Researcher: The design is an antibody Fv against the UPF0125 protein ENN42_10500 from Thioalkalivibrio.

The target sequence is: MSEKGSIQVQVVYARPEGIFLNDCVLAPGATIDDALLASGLMNRHSEIDWQVLQVGVYGKVLKRSHELVDGDRVEIYRPLEEMARSSREELTRDDKA

The starting design is: VH: QVQLQESGPGLVAPSQSLSITCTVSGFSLSDSFVNWVRQPPGKGLEWLGMIFTSPQPYYNSALKSRLSISKDNSKSQVFLKMNSLHTDDTARYYCARLKRQYLDYWGQGTTVTVSS VL: DIVLTQSPASLSASVGETVTITCRASGNIYKSLAWYQQKQGKSPQLLVYYADKLADGVPSRFSGSGSGTQYSLKINSLQPDDFGSYYCQHLEGTTMTFGGGTKLEIK

Here is the predicted structure of the unmutated complex.
């Protein structure tokens, strides 16, 4: 986009079956959460509870509220699928602690 | 108990703005997403927009120029503003929580009538 | 953007019958589809998620199915409490879309 009111980031999720990789154009101030949603990761992997994913940028684990900058590469490091699978089977119940 | 409750003006004149507040309880806005959906009388559901854990909102592209969504995490409130109202903006307005990719809890909705 | 087309727009059926409502997506949505039930005068309620998973408390006479661009909601042994409107929904990235709805009336 030639008007520079936006940032470009990548979202990467590597699994034994293959790699999810998508580019996203986001507004300045966007967070890892914004990138995860906008990338379509959850569309391809709708069984995953994205709220329990371990994420970061360039090998550094970060909170999902972390603000991104242009060129950042958002990475999924260690999804807690075993523990999250229990919680996901209860997806439609209240998710109170 | 998860709850959402909308509060709005009821009656608004054309060309004015509406403002609706969604007050939530039983969950935190700092780690949850809230959506706005409206339903004109006798019609279907129309998504208006959403706000994430960041204050960055996303909008229905057809309505984007007239919409503003914001939130105050400390007050557990999400705000919807729509400018330049027309009579066909008469609808019941809902807020709803996004869980994964679906709306698992809805408010009861508030009716806004746009009429002179 | 993904467009969801529901059919039929309205439907009348008797208690005890089986009905099927369909939702067609304009592109592959990879089973990322929900169904909502809206009883008259009430808010919508989540019925089915991920195309074929029942939300908590939903009777087993409801079932969802589909893949790719074609999805269905089936109601077996229709009860009086089932009348109302039904909507499909998809979230593509940051854009949410609803189908146009199906009004189910009980004869």
């Amino acid at each position: 986009m030639s008007e520079k009111g936006s940032i470009q980031v990548q979202v990467v999720y590597a699994r034994p079956e293959g790699i999810f990789l998508n580019d996203c154009v986001l507004a300045p101030g966007a967070t890892i959460d914004d990138a995860l949603l906008a990338s379509g990761l959850m569309n391809r992997h709708s069984e995953i509870d994205w709220q329990v994913l371990q994420v970061g940028v360039y090998g550094k684990v970060l909170k999902r509220s972390h603000e991104l900058v242009d060129g950042d590469r958002v990475e999924i490091y260690r999804p807690l699928e075993e523990m999250a699978r229990s919680s996901r089977e209860e997806l439609t119940r209240d998710d109170k602690a | 108990q998860v709850q959402l409750q909308e509060s709005g003006p009821g009656l608004v004149a054309p060309s004015q703005s509406l403002s609706i507040t969604c007050t939530v309880s039983g969950f935190s806005l700092s780690d949850s997403f809230v959506n706005w959906v409206r339903q004109p009388p006798g019609k279907g559901l129309e998504w208006l927009g959403m706000i994430f854990t960041s204050p960055q909102p996303y909008y229905n592209s057809a309505l984007k120029s007239r919409l503003s969504i914001s939130k105050d995490n400390s007050k557990s409130q999400v705000f919807l503003k729509m400018n330049s109202l027309h009579t066909d903006d008469t609808a019941r307005y809902y807020c709803a929580r996004l869980k994964r990719q679906y709306l698992d809890y809805w408010g009861q909705g508030t009716t806004v009538t746009v009429s002179s | 953007d993904i467009v969801l087309t529901q059919s039929p727009a309205s439907l009348s059926a008797s208690v005890g019958e089986t009905v099927t409502i369909t939702c067609r997506a304009s592109g592959n949505i990879y089973k990322s589809l929900a169904w909502y039930q809206q009883k008259q005068g009430k808010s919508p309620q989540l019925l089915v998620y991920y195309a074929d998973k029942l939300a908590d408390g939903v009777p087993s006479r409801f079932s969802g199915s589909g893949s790719g661009t074609q999805y269905s909601l089936k109601i077996n042994s229709l009860q009086p409490d089932d009348f109302g409107s039904y909507y499909c929904q998809h979230l593509e990235g940051t854009t949410m879309t609803f189908g146009g709805g199906t009004k189910l009336e009980i004869k």

Numbering runs sequentially along each chain. How does the antibody sit?

Modeller: All structures and effects on binding here are a prediction model's estimates, not measurements. Heavy-chain CDR-H1 and CDR-H2 cover a helical patch around the target's Asp33, Asp34 and Leu37. CDR-H3 reaches the target's Met42, while the light-chain loops extend to its Asn43, Arg44 and Ser46.

Researcher: What does heavy-chain p.Ser54Arg do?

Modeller: The serine, in CDR-H2, rests against the target's Thr31 and hydrogen-bonds to Asp34. The variant ranks worse than the start, which remains the incumbent. Its placement is uncertain, but a short hydroxyl side chain may suit this close approach better than a long, charged one.

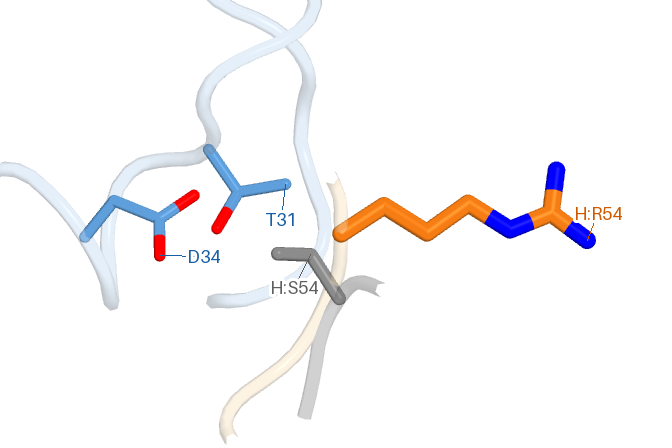
Heavy-chain p.Ser54Arg near the target's Thr31 and Asp34, with the old side chain gray, the new one orange and target residues blue. Here and below, any dashes link polar atoms that lie close in one sampled model; the description keeps to bonds found in a majority of the models.

Researcher: And heavy-chain p.Gln56Tyr, in the same loop?

Modeller: The glutamine lies against the target's Ala27. Tyrosine ranks worse and is dropped. With no reliable binding geometry to inspect, I can only suggest that a rigid ring fits this edge less easily than a flexible amide.

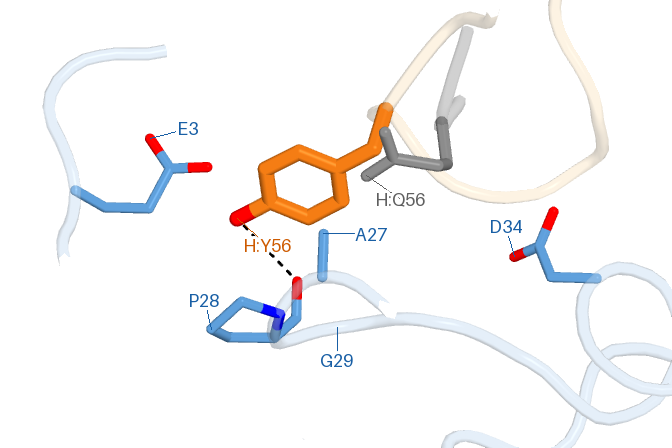
Heavy-chain p.Gln56Tyr with the target's Glu3, Ala27, Pro28, Gly29 and Asp34.

Researcher: What about light-chain p.Tyr50Ala/p.Ala55Arg/p.Gly93Pro?

Modeller: In CDR-L2, Tyr50 leans on the target's Ser46 and Ala55 has no regular contact. In CDR-L3, the Gly93 backbone hydrogen-bonds to the target's Asn43. This combination ranks far worse, and the complex is poorly defined. Proline restricts the backbone and lacks an amide hydrogen, which could disturb that bond, but no substitution can be singled out.

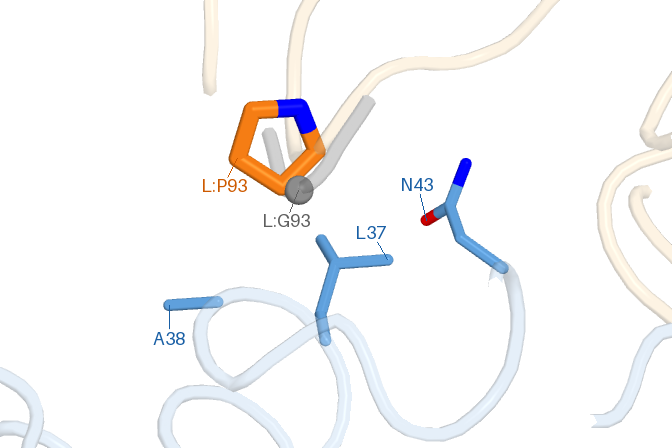
Light-chain p.Gly93Pro with the target's Leu37, Ala38 and Asn43.

Researcher: How does heavy-chain p.Thr53Tyr fare with light-chain p.Ser32Tyr/p.Tyr50His?

Modeller: Thr53 hydrogen-bonds to the target's Asp33, Ser32 in CDR-L1 grazes Asn43, and Tyr50 meets Ser46. The result ranks far worse, so the incumbent stands. No dependable arrangement emerges. Replacing small polar residues with rings might crowd the interface, though the histidine could also contribute.

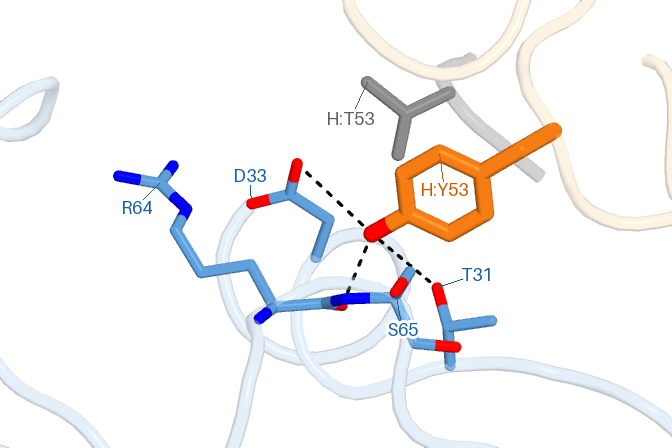
Heavy-chain p.Thr53Tyr with the target's Thr31, Asp33, Arg64 and Ser65.

Researcher: Heavy-chain Phe33, in CDR-H1, contacts the target's Asp33 and Trp50. What happens with p.Phe33Arg?

Modeller: It ranks worse and is set aside. The prediction cannot settle on a placement. Arginine could in principle pair with the aspartate, but the broad, nonpolar ring probably matters more here.

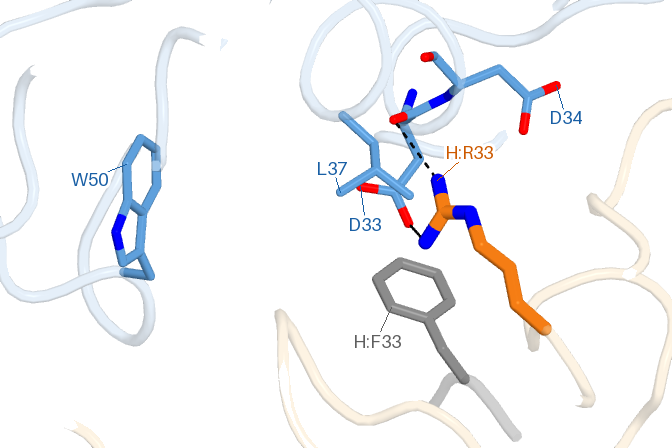
Heavy-chain p.Phe33Arg with the target's Asp33, Asp34, Leu37 and Trp50.

Researcher: And light-chain p.Tyr50Thr, replacing the ring beside the target's Ser46?

Modeller: That ranks better and becomes the incumbent. Threonine only brushes Ser46, so the contacts do not explain the gain. The ring seems dispensable in this setting.

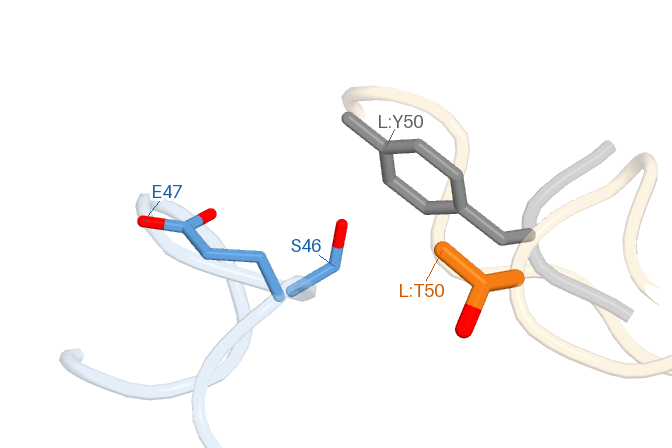
Light-chain p.Tyr50Thr with the target's Ser46 and Glu47.

Researcher: What comes of heavy-chain p.Tyr58Ser/p.Leu98Phe with light-chain p.Thr50Arg?

Modeller: In the incumbent, Tyr58 hydrogen-bonds to the target's Asp34, while Leu98 in CDR-H3 skims Gln51 and Thr50 skims Ser46. The ranking is about level, so the incumbent stays. Ser58 loses touch with the target, Phe98 meets its Leu37, and Arg50 hydrogen-bonds to its Ser46 backbone. Elsewhere, heavy-chain Thr53 gains bonds to Asp34, but heavy-chain Phe52 leaves Asp33. Gains and losses may cancel.

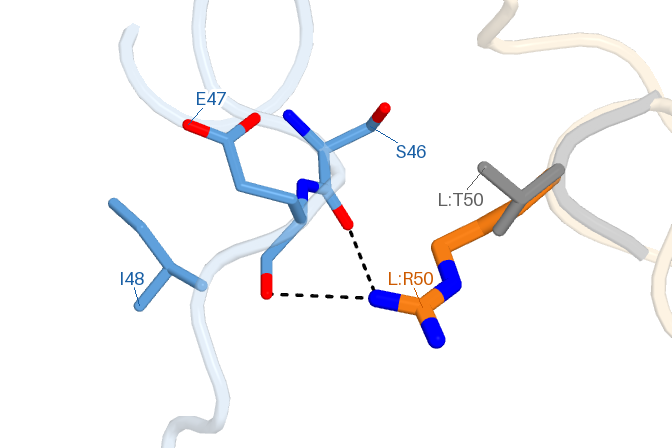
Light-chain p.Thr50Arg with the target's Ser46, Glu47 and Ile48.

Researcher: What about heavy-chain p.Phe33Leu/p.Ser54Gly/p.Pro55Gly?

Modeller: Phe33 covers the target's Asp33 and Trp50. Ser54 touches Ala30 and hydrogen-bonds to Asp34, and Pro55 just reaches Gly29. Together the changes rank far worse and are discarded. The binding mode is unresolved. Losing a ring and a hydroxyl while loosening CDR-H2 with adjacent glycines could all count against it.

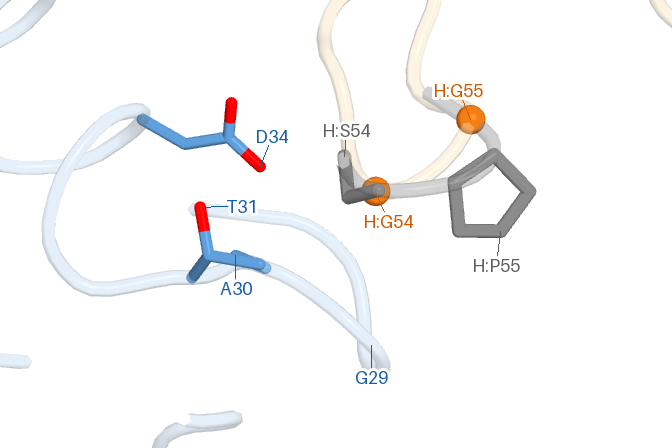
Heavy-chain p.Ser54Gly/p.Pro55Gly with the target's Gly29, Ala30, Thr31 and Asp34.

Researcher: And heavy-chain p.Arg100Lys/p.Gln101Val with light-chain p.Thr50Tyr?

Modeller: In CDR-H3, Arg100 lies against the target's Asp49 and Gln101 against Met42, while light-chain Thr50 hardly reaches Ser46. The variant ranks better, and all three substitutions carry forward. Lys100 hydrogen-bonds to the target's backbone at Ser46 and Ile48, and Val101 offers Met42 a nonpolar neighbor. The restored Tyr50 touches Ser46 and now bonds to the Met42 backbone. Light-chain Ser32 gains a hydrogen bond to Asn43 as light-chain Gly93 loses its own.

Lysine's compact charged tip suits backbone carbonyls, and this network plausibly helps, but the credit belongs to the set. Tyrosine's value at position 50 may depend on its surroundings.

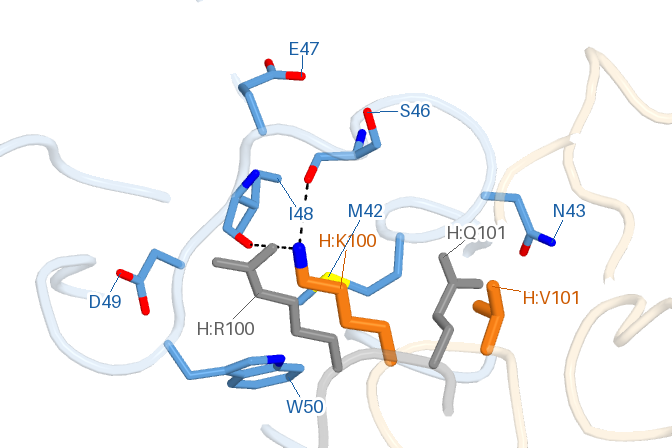
Heavy-chain p.Arg100Lys/p.Gln101Val with the target's Met42, Asn43 and Ser46 through Trp50.

Researcher: Heavy-chain Pro55 makes glancing contact with the target's Gly29. What does p.Pro55Ser do?

Modeller: Serine ranks better, giving a new incumbent, yet it makes no lasting target contact. Heavy-chain Phe33 gains contact with the target's Asp33 and Asp34, and heavy-chain Phe52 shifts from Asp33 to Asp34. Heavy-chain Tyr58 loses its bond to Asp34, and light-chain Thr94 leaves Ala38. Removing proline's constraint may let the loop and neighboring rings settle more favorably.

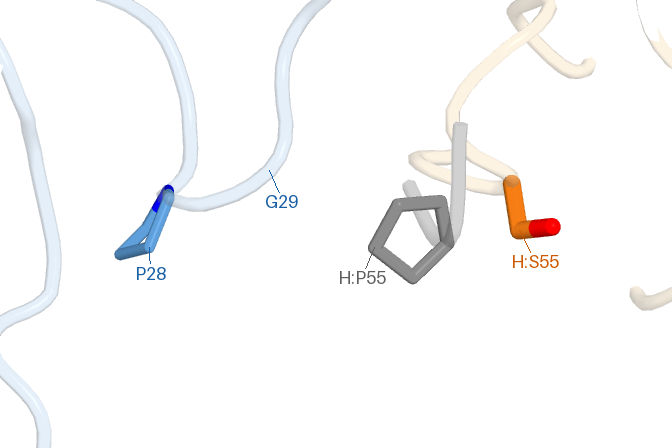
Heavy-chain p.Pro55Ser with the target's Pro28 and Gly29.

Researcher: What about light-chain p.Tyr30Phe, where the CDR-L1 ring lies against the target's Arg44?

Modeller: The two rank about equally, and tyrosine is retained. Phenylalanine keeps the Arg44 contact, suggesting that the ring supplies it and the hydroxyl adds little.

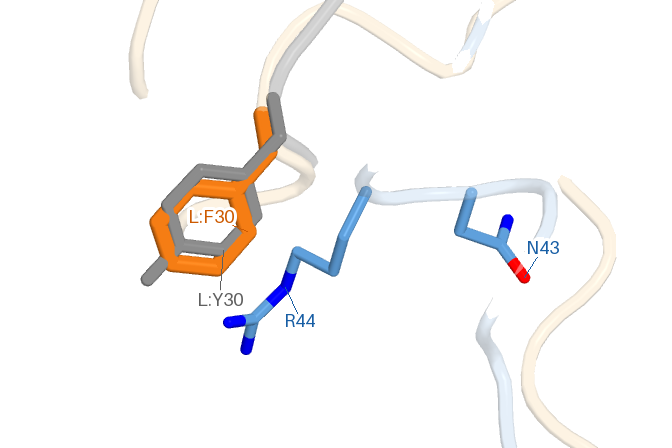
Light-chain p.Tyr30Phe with the target's Asn43 and Arg44.

Researcher: How does heavy-chain p.Thr53Ser/p.Lys100Gln/p.Val101Pro compare?

Modeller: Thr53 now hydrogen-bonds to the target's Thr31 and Asp34. Lys100 touches Met42 and Ala97 besides bonding to the Ser46 and Ile48 backbone, and Val101 rests on Met42. Against that incumbent, the variant ranks far worse. Ser53 retains only faint contacts, Gln100 switches its bonding to the Leu37 backbone, and Pro101 merely grazes Asn43. Heavy-chain Met50 also loses Leu37. Both CDR-H2 and CDR-H3 seem less well anchored, though the individual effects cannot be separated.

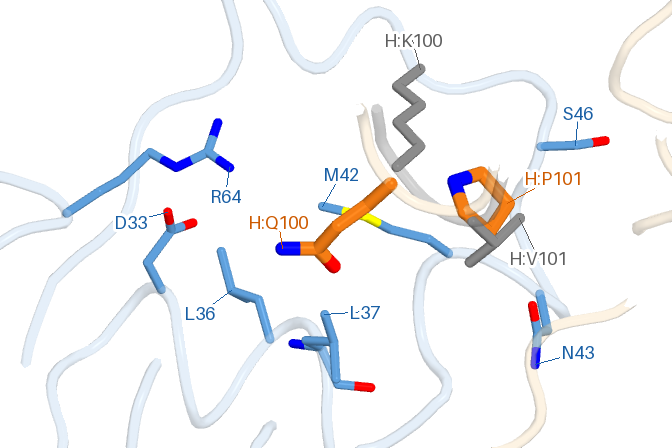
Heavy-chain p.Lys100Gln/p.Val101Pro with the target's Asp33, Leu36, Leu37, Met42, Asn43, Ser46 and Arg64.

Researcher: And light-chain p.Tyr49His/p.His90Ser/p.Gly93Tyr?

Modeller: Framework Tyr49 has no consistent target contact. In CDR-L3, His90 lightly touches the target's Asn43, and Gly93 brushes Leu37 and Ala38. The ranking is essentially unchanged, as is the incumbent. His49 and Ser90 stay clear of the target, while Tyr93 reaches its Ser39 and Gly40. There appears to be room for a ring, but this combination draws no net benefit from it.

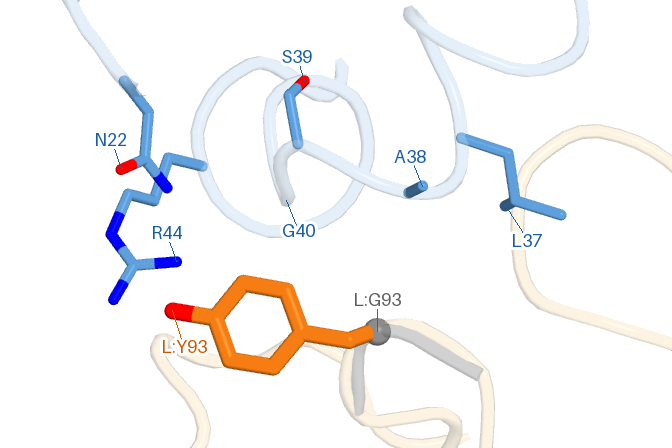
Light-chain p.Gly93Tyr with the target's Asn22, Leu37 through Gly40, and Arg44.

Researcher: Light-chain Ser32 sits against the target's Asn43 and hydrogen-bonds to it. What happens with p.Ser32Asn?

Modeller: It ranks far worse, so serine stays. Asparagine still touches Asn43 and bonds to its backbone. However, heavy-chain Lys100 loses its bond to the target's Ile48 while gaining contact with Trp50, and light-chain Tyr50 loses its bond to Met42. The larger side chain probably unsettles the surrounding network.

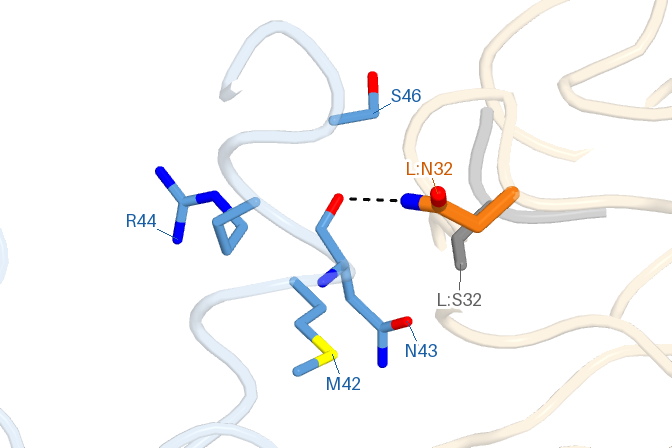
Light-chain p.Ser32Asn with the target's Met42, Asn43, Arg44 and Ser46.

Researcher: What about heavy-chain p.Phe52Tyr?

Modeller: This CDR-H2 ring presses against the target's Asp34 and Leu37. Adding the hydroxyl gives a variant that ranks far worse and is not kept. Tyrosine loses Leu37 and scarcely reaches Asp34. The site may be too snug or too nonpolar for the extra group, displacing the whole ring.

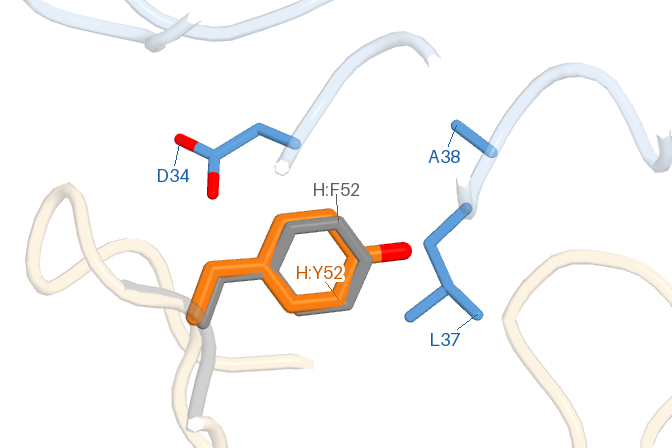
Heavy-chain p.Phe52Tyr with the target's Asp34, Leu37 and Ala38.

Researcher: And light-chain p.Ser32Asp, at the serine bonded to the target's Asn43?

Modeller: Aspartate ranks far worse than the incumbent. It keeps a hydrogen bond to Asn43 and adds a salt bridge to the target's Arg44, and heavy-chain Val101 gains contact with Asn43. But heavy-chain Met50 loses Leu37, and heavy-chain Lys100 again loses its Ile48 bond. Since asparagine also disrupts that bond, size or shape is a likelier problem than charge alone.

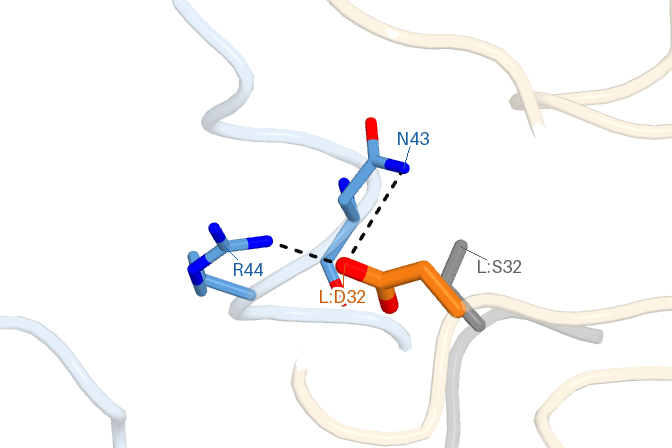
Light-chain p.Ser32Asp with the target's Asn43 and Arg44.

Researcher: Which design comes out best overall?

Modeller: The one carrying heavy-chain p.Pro55Ser/p.Arg100Lys/p.Gln101Val, with the light-chain sequence back where it began. It ranks far better than the start, and its interface is confidently predicted.

Its sequence is: VH: QVQLQESGPGLVAPSQSLSITCTVSGFSLSDSFVNWVRQPPGKGLEWLGMIFTSSQPYYNSALKSRLSISKDNSKSQVFLKMNSLHTDDTARYYCARLKKVYLDYWGQGTTVTVSS VL: DIVLTQSPASLSASVGETVTITCRASGNIYKSLAWYQQKQGKSPQLLVYYADKLADGVPSRFSGSGSGTQYSLKINSLQPDDFGSYYCQHLEGTTMTFGGGTKLEIK

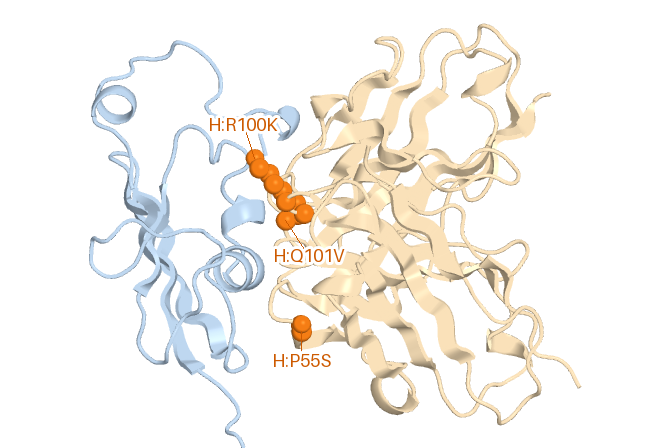
The final complex, with the target pale blue, the binder pale orange and side chains that differ from the start as orange spheres.

Researcher: What does this target want from a binder?

Modeller: The predictions favor nonpolar cover over the target's Asp33, Asp34 and Leu37 patch, led by heavy-chain Phe33 and Phe52, with Met50 and Leu98 joining at Leu37. Alongside, the short hydroxyl side chains of heavy-chain Thr53 and Ser54 bond to Asp34, and serine is preferred to proline at 55.

Along the target's Met42 to Ile48 stretch, they favor heavy-chain Lys100 bonding to backbone, Val101 against Met42 and light-chain Tyr50, supported as a set. Light-chain position 32 does best with a small serine at the target's Asn43, and either tested ring at light-chain 30 serves for Arg44.

They disfavor arginine at heavy-chain 33 or 54, tyrosine at heavy-chain 52 or 56, and asparagine or aspartate at light-chain 32. Even a new salt bridge appears not to repay disturbing the neighboring contacts.